The surface our binder covers is a helical face of an aspartyl-phosphate phosphatase of the Spo0E family, from Bacillaceae. It is a mixed surface, with lysines, glutamines and glutamates set among nonpolar and aromatic side chains.

Here is the target: MKEKASYEKQQVQLEKLREKMVSAALTHGIHHPIVLHYSKQVDAKHNLLMEMAKEQKVNSNLTDCQMV

And here is the starting design, a nanobody: QVQLQESGGGLVQAGGSLRLSCAASRSISNILSLNWYRQPPGMQRELVATIIDDDTTAYADSVKGRFTISRDRARNTVYLQMNSLKPEDTGVYYCNAMVDDDDSDRILDYWGQGTQVTVSS

Co-folded model of the target and the binder:
């Protein structure tokens, strides 16, 4: 419950960052330093979510255990 | 309004260590991330280390195992411990706080002025 809520919070933040990145690119161009900054933050948040999803998948797949 | 102030930069020999500090003018709630960026001479600013509100950290591959980001919530300060420094680590290091401001439904961005780190051979 607690970890799922944290994961969903991180997903919302990722979407906000992506929207911010796209808006900045449209306004300033894809080479603007602010776009690079948002891009790095998007990448970092995405990697965090991937690690959380691996942990969550292991826990939720106790009933969906896969062999080979 | 939050102001960030970096300190701890300087000249150090390769293999040496430095600890950077970033003091915030007040406590920051709803942190999306606290970050250290660096800008090497003639290059774009790059993300070095990040720490999020639950203290999970992430690092650029070039600094993993050598740099450590941490925070002291009581002092509103973020640290970057830099060990085994290389000439390639030379640059201006910037502290950055990204805040998810629920009141304005916006992401707020705060930057320090930067502190110079120079690693000589």

Numbering runs sequentially along each chain rather than by an antibody scheme. Nothing here is measured in an experiment; structures and binding effects alike are computed. Each variant is made from the best design so far, which we call the template, and is compared with it.

We begin with two swaps in the binder, Leu32 to Trp in CDR1 and Ile107 to Lys in CDR3. Computed binding goes down. One swap adds bulk and the other adds charge, but neither the starting design nor this variant can be placed reliably on the target, so contacts cannot tell us why. The starting design stays as the template.

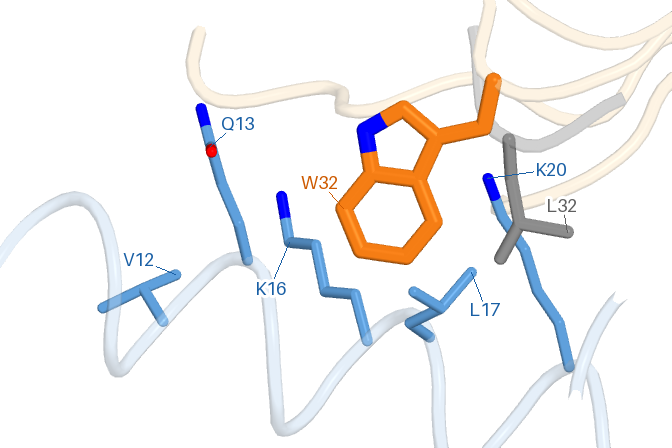
Leu32 to Trp, with the old binder overlaid on the new pose, the old side chain gray, the new one orange, and target Val12, Gln13, Lys16, Leu17 and Lys20 blue. The close-ups each come from a single predicted structure, whose polar contacts are dashed; the text goes by what most predictions agree on, which may be fewer bonds.

Now take Met98 to Asp, in CDR3. This is a predicted loss. A flexible, nonpolar side chain becomes short and charged, and we still have no dependable binding geometry to interpret.

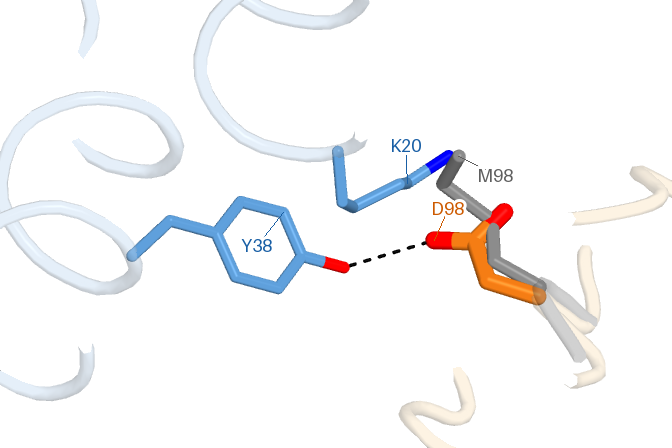
Met98 to Asp near target Lys20 and Tyr38, with the old binder overlaid on the new pose.

What about Met98 to Ala? That is expected to hurt as well. Trimming the side chain to a methyl group leaves the binder's placement unresolved, though it suggests that charge is not the only way to go astray here.

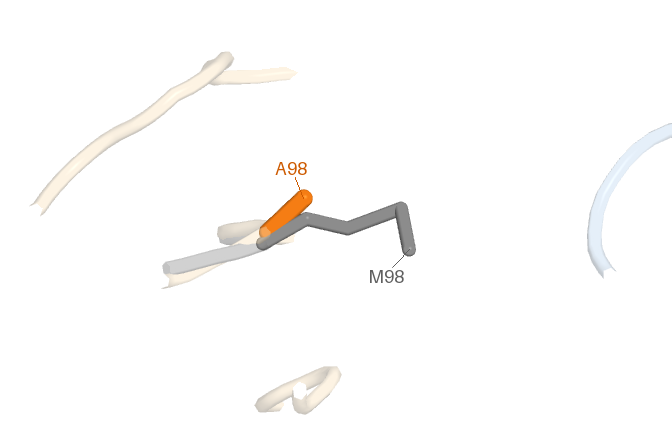
Met98 to Ala, with the old binder overlaid on the new pose and no target residue close enough to draw.

The next variant pairs Met98 to His with Asp100 to Arg, both in CDR3. Predicted affinity is lower. A polar ring and a charge reversal arrive together, and with no settled complex we cannot separate their effects.

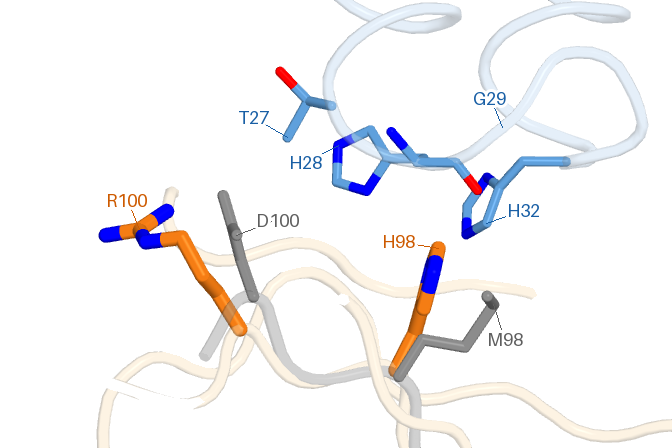
Met98 to His and Asp100 to Arg near target Thr27, His28, Gly29 and His32, with the old binder overlaid on the new pose.

Then we have Thr56 to Arg, in CDR2, together with Met98 to Leu. Computed binding goes up, and the binder now takes a well-defined position. Its Arg56 lies against target Leu48 and Met52 and forms a salt bridge with target Glu55. Arginine suits such a spot, offering a hydrocarbon stem to the nonpolar residues and a positive tip to the acid. Binder Leu98, meanwhile, rests against target Gln41. We cannot credit either swap alone, and both go into the new template.

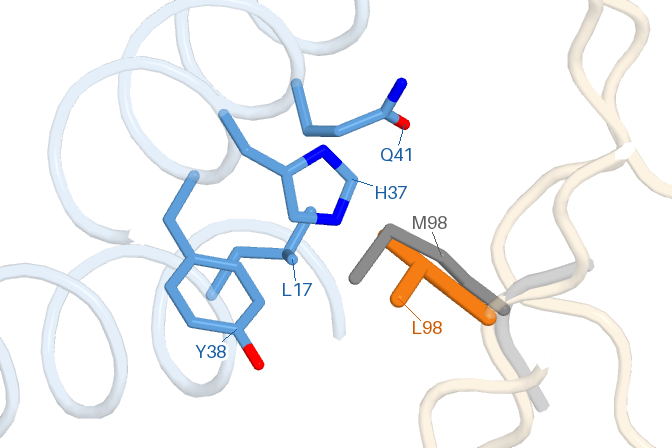
Met98 to Leu, with target Leu17, His37, Tyr38 and Gln41.

On that template come Ser33 to Arg in CDR1 and Asp105 to Lys in CDR3. The result is a large predicted loss. Beforehand, binder Ser33 hydrogen-bonds to target Gln41, and binder Asp105 forms a salt bridge with target Lys16. Afterwards, the binder has no reliable placement. Arginine may be too big for the serine's site, and the new lysine may repel Lys16; either could be responsible.

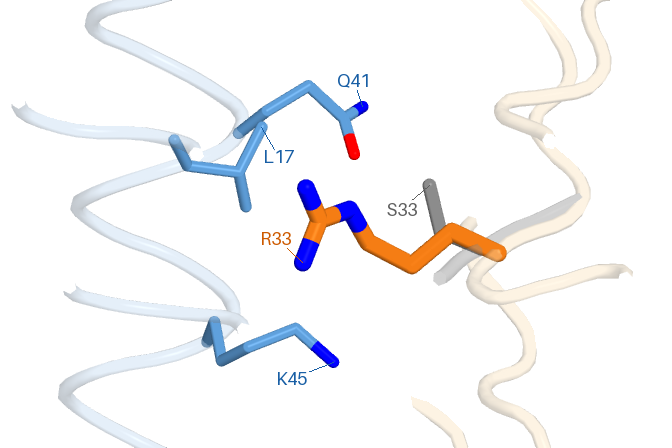
Ser33 to Arg near target Leu17, Gln41 and Lys45, with the variant overlaid on the earlier design's pose.

Further along CDR3, Asp109 to Ser is expected to reduce affinity. The template's aspartate hydrogen-bonds to target His37 and Tyr38, and with serine the whole arrangement becomes uncertain. A shorter, neutral side chain probably cannot serve those partners as a carboxylate does.

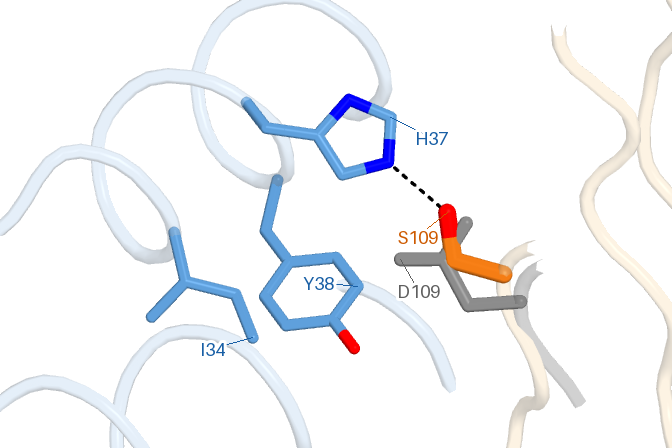
Asp109 to Ser, with target Ile34, His37 and Tyr38.

In the same loop, Ile107 to Tyr sends computed binding down. The isoleucine nestles among target Lys16, Leu17 and Lys20, where the lysines' carbon chains can act as nonpolar surface. With tyrosine, no convincing complex emerges, perhaps because a long aromatic side chain fits poorly there. The template keeps Ile107.

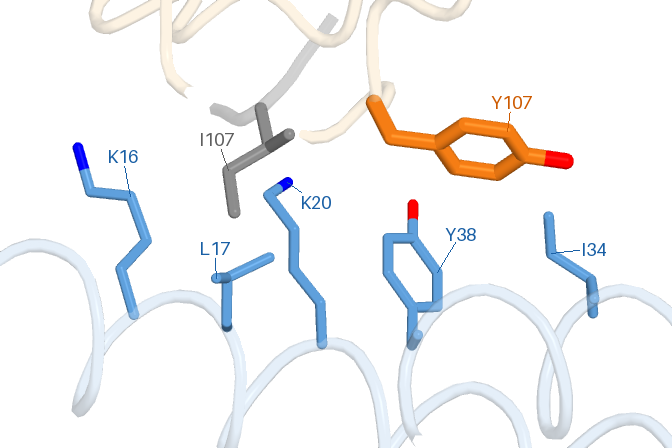
Ile107 to Tyr, with target Lys16, Leu17, Lys20, Ile34 and Tyr38.

Two residues back, consider Asp105 to Tyr. This is a predicted gain. The aspartate's salt bridge to target Lys16 goes, but the tyrosine lies along target Lys16 and Glu19 and hydrogen-bonds to Glu19. Elsewhere, binder Ile52 picks up contact with target Gln10, and binder Leu98 with target His37. Between a positive and a negative neighbour, a neutral ring with a hydroxyl plausibly offers more than a charge does. Tyr105 joins the template.

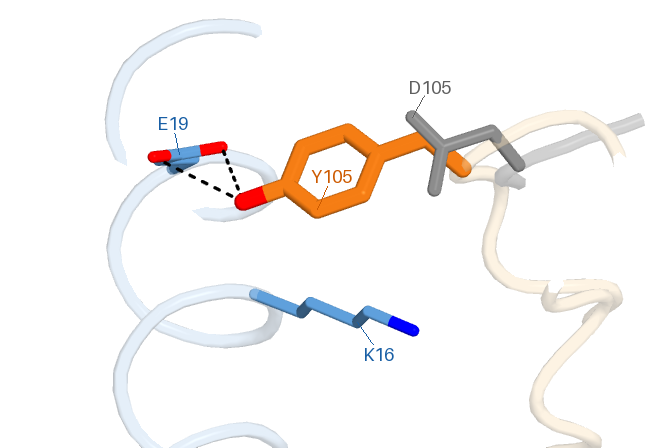
Asp105 to Tyr, with target Lys16 and Glu19.

Over in CDR2, we combine Thr57 to Trp with Ala58 to Leu. Predicted affinity is lower. Both original residues just graze target Leu48; now Trp57 finds no lasting partner, and Leu58 only brushes target Ala44. Around them, binder Ile52 moves from target Gln10 to Ala44, and binder Asp53 and Asp100 gain hydrogen bonds to target Gln10 and Gln13, respectively. But binder Ile31 and Leu32 lose their backbone hydrogen bonds to target Gln13 and Lys45. The added bulk seems to disturb CDR1 while gaining little contact of its own.

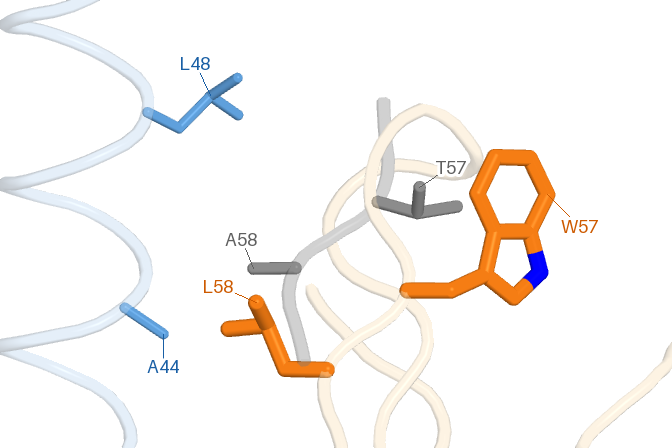
Thr57 to Trp and Ala58 to Leu, with target Ala44 and Leu48.

Back in CDR3, Leu98 to Tyr is expected to hurt badly. The leucine sits against target His37 and Gln41, and with tyrosine the binder loses its defined position. Given the earlier aspartate, alanine and histidine variants, a reasonable inference is that this site prefers a medium-sized nonpolar side chain. Leu98 stays.

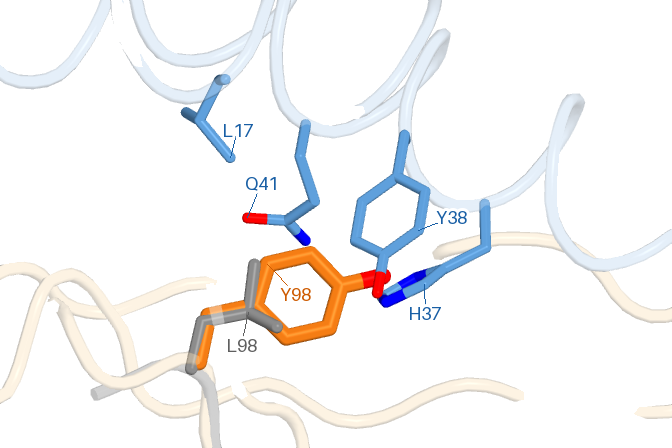
Leu98 to Tyr near target Leu17, His37, Tyr38 and Gln41, with the variant overlaid on the earlier design's pose.

Next is Ile52 to Val, in CDR2, and computed binding falls. Isoleucine reaches both target Gln10 and Leu48, whereas valine, one carbon smaller, keeps only Leu48. Binder Leu32 gains contact with target Lys45, but binder Ile31 loses its backbone hydrogen bond to target Gln13. The shorter reach is a likely cause.

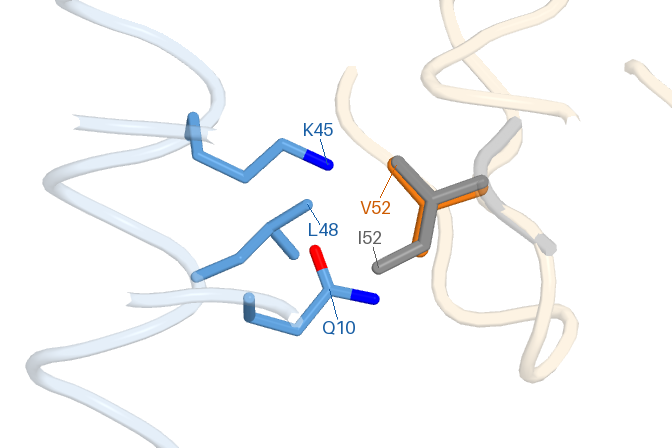
Ile52 to Val, with target Gln10, Lys45 and Leu48.

Now a charge reversal in CDR3, Arg106 to Asp, which is expected to enhance affinity. The arginine has no consistent partner on the target, while the aspartate forms a salt bridge with target Lys20. A negative charge presumably suits this lysine-rich stretch better. Here too, binder Leu32 gains contact with target Lys45 and binder Ile31 loses its bond to target Gln13, so those shifts alone do not seem to decide an outcome. We carry Asp106 forward.

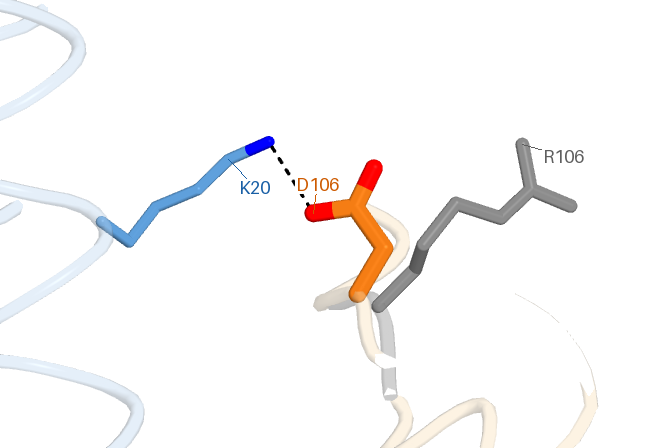
Arg106 to Asp, with target Lys20.

Ile52 to Val returns, this time on the template containing Asp106. Again it is a predicted loss. Valine holds on to target Leu48 and lets go of target Gln10, now without other contacts changing. That strengthens the inference that isoleucine's extra carbon is useful, and Ile52 remains.

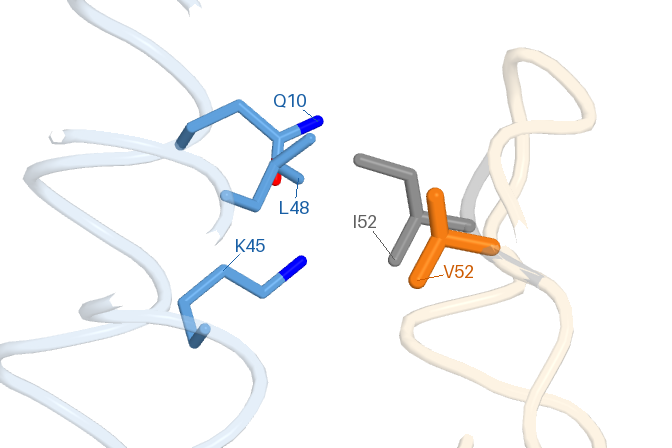
Ile52 to Val on the updated template, with target Gln10, Lys45 and Leu48.

Turning to CDR1, we take Ser33 to Glu with Asn35 to Thr. Computed binding drops sharply. In the template, both binder residues hydrogen-bond to target Gln41, and the variant cannot be positioned with any certainty. Hydrogen bonds are sensitive to distance and angle, so lengthening one side chain and shortening the other may spoil the fit, though we cannot apportion the blame.

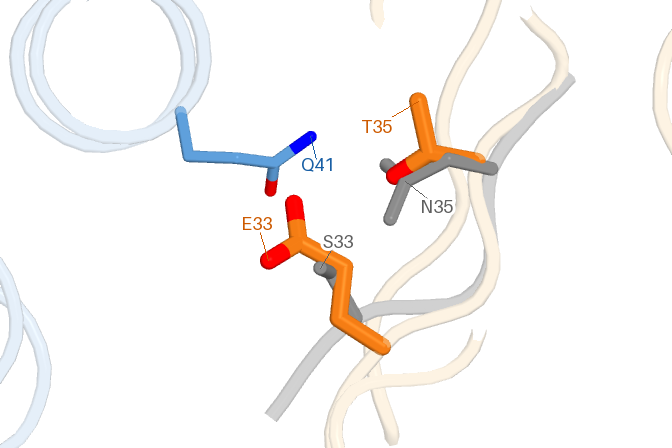
Ser33 to Glu and Asn35 to Thr near target Gln41, with the variant overlaid on the earlier design's pose.

Another variant brings Leu32 to Asp in CDR1 and Asp102 to Glu in CDR3. Predicted affinity is higher. Binder Asp32 keeps the leucine's contacts with target Gln13 and Leu17 and its backbone hydrogen bond to target Lys45, while simple packing against that lysine becomes a salt bridge. At binder position 102, a salt bridge to target Lys16 gives way to glancing contact with target Lys9 and Lys16.

The effects spread. Binder Asn30 gains a hydrogen bond to target Lys9, and binder Ile31 and Ile107 gain backbone hydrogen bonds to target Gln13 and Lys20, respectively. Hydrogen bonds are lost from binder Tyr37 to the backbone of target His37, from binder Asp54 to target Ser6, and from binder Tyr105 to target Glu19. The new salt bridge is an appealing explanation, but neither swap is tested alone. Both enter the template.

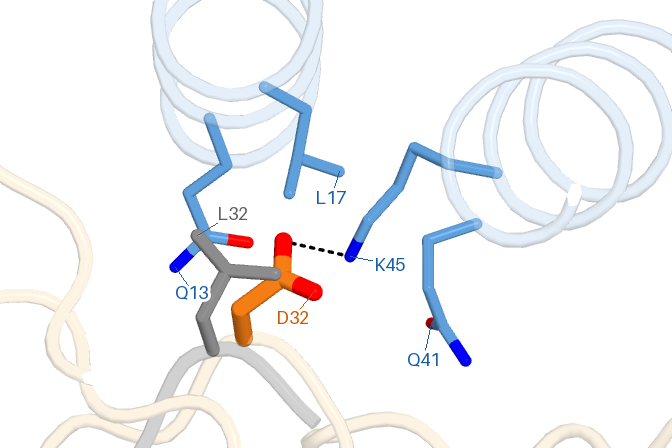
Leu32 to Asp, with target Gln13, Leu17, Gln41 and Lys45.

Now consider Ser33 to Ile with Asn35 to His. This pair is expected to reduce affinity greatly. The template's serine and asparagine hydrogen-bond to target Gln41, and once they are replaced, no trustworthy binding geometry remains. Isoleucine has no hydroxyl and histidine is bulkier than asparagine, so lost bonding, crowding or both may be at work.

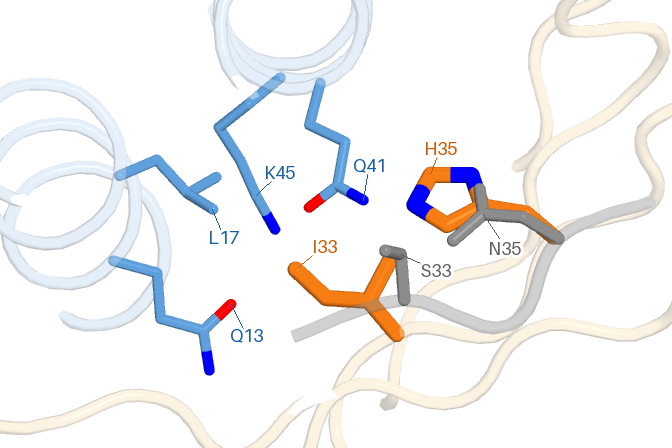
Ser33 to Ile and Asn35 to His, with target Gln13, Leu17, Gln41 and Lys45.

The best design overall therefore carries Leu32 to Asp, Thr56 to Arg, Met98 to Leu, Asp102 to Glu, Asp105 to Tyr and Arg106 to Asp. Its computed binding is far better than that of the starting design, and its interface is predicted with confidence.

Here is its sequence: QVQLQESGGGLVQAGGSLRLSCAASRSISNIDSLNWYRQPPGMQRELVATIIDDDRTAYADSVKGRFTISRDRARNTVYLQMNSLKPEDTGVYYCNALVDDEDSYDILDYWGQGTQVTVSS

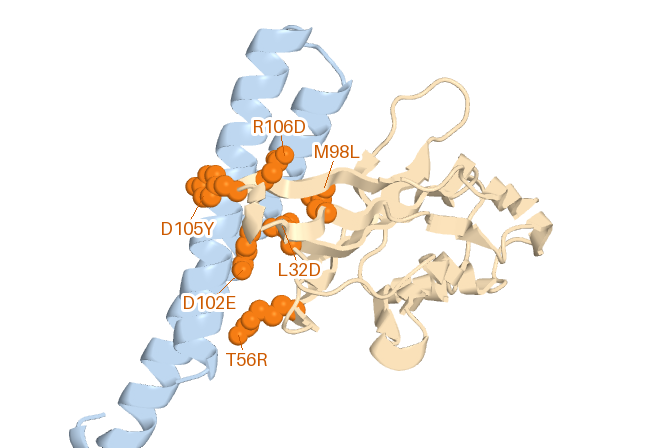
The whole final complex, with the target pale blue, the binder pale orange, and side chains that differ from the start as orange spheres.

So what does this target want from a binder? Around target Gln41, the predictions favor compact hydrogen-bonding side chains, binder Ser33 and Asn35, beside the medium-sized, nonpolar Leu98. The binder's framework takes part too, with Tyr37 bonding to target His37 and Gln41, and Trp111 leaning on His37. Binder Asp109 supplies a carboxylate for target His37 and Tyr38.

Further out, the predictions favor matched charges: binder Asp32, Asp100 and Asp106 opposite target Lys45, Lys16 and Lys20, and binder Arg56 opposite target Glu55, although only Asp106 among these is tested by itself. They also favor close packing, with binder Ile52 against target Leu48, and binder Tyr105 and Ile107 along target Lys16.

What they argue against in the binder is shortening Ile52 or Asp109, putting tyrosine at 98 or 107, and adding bulk at 57 and 58 together. Above all, they favor keeping the final design's contacts with target Gln41 intact, since every large predicted loss involves replacing a binder residue that touches it.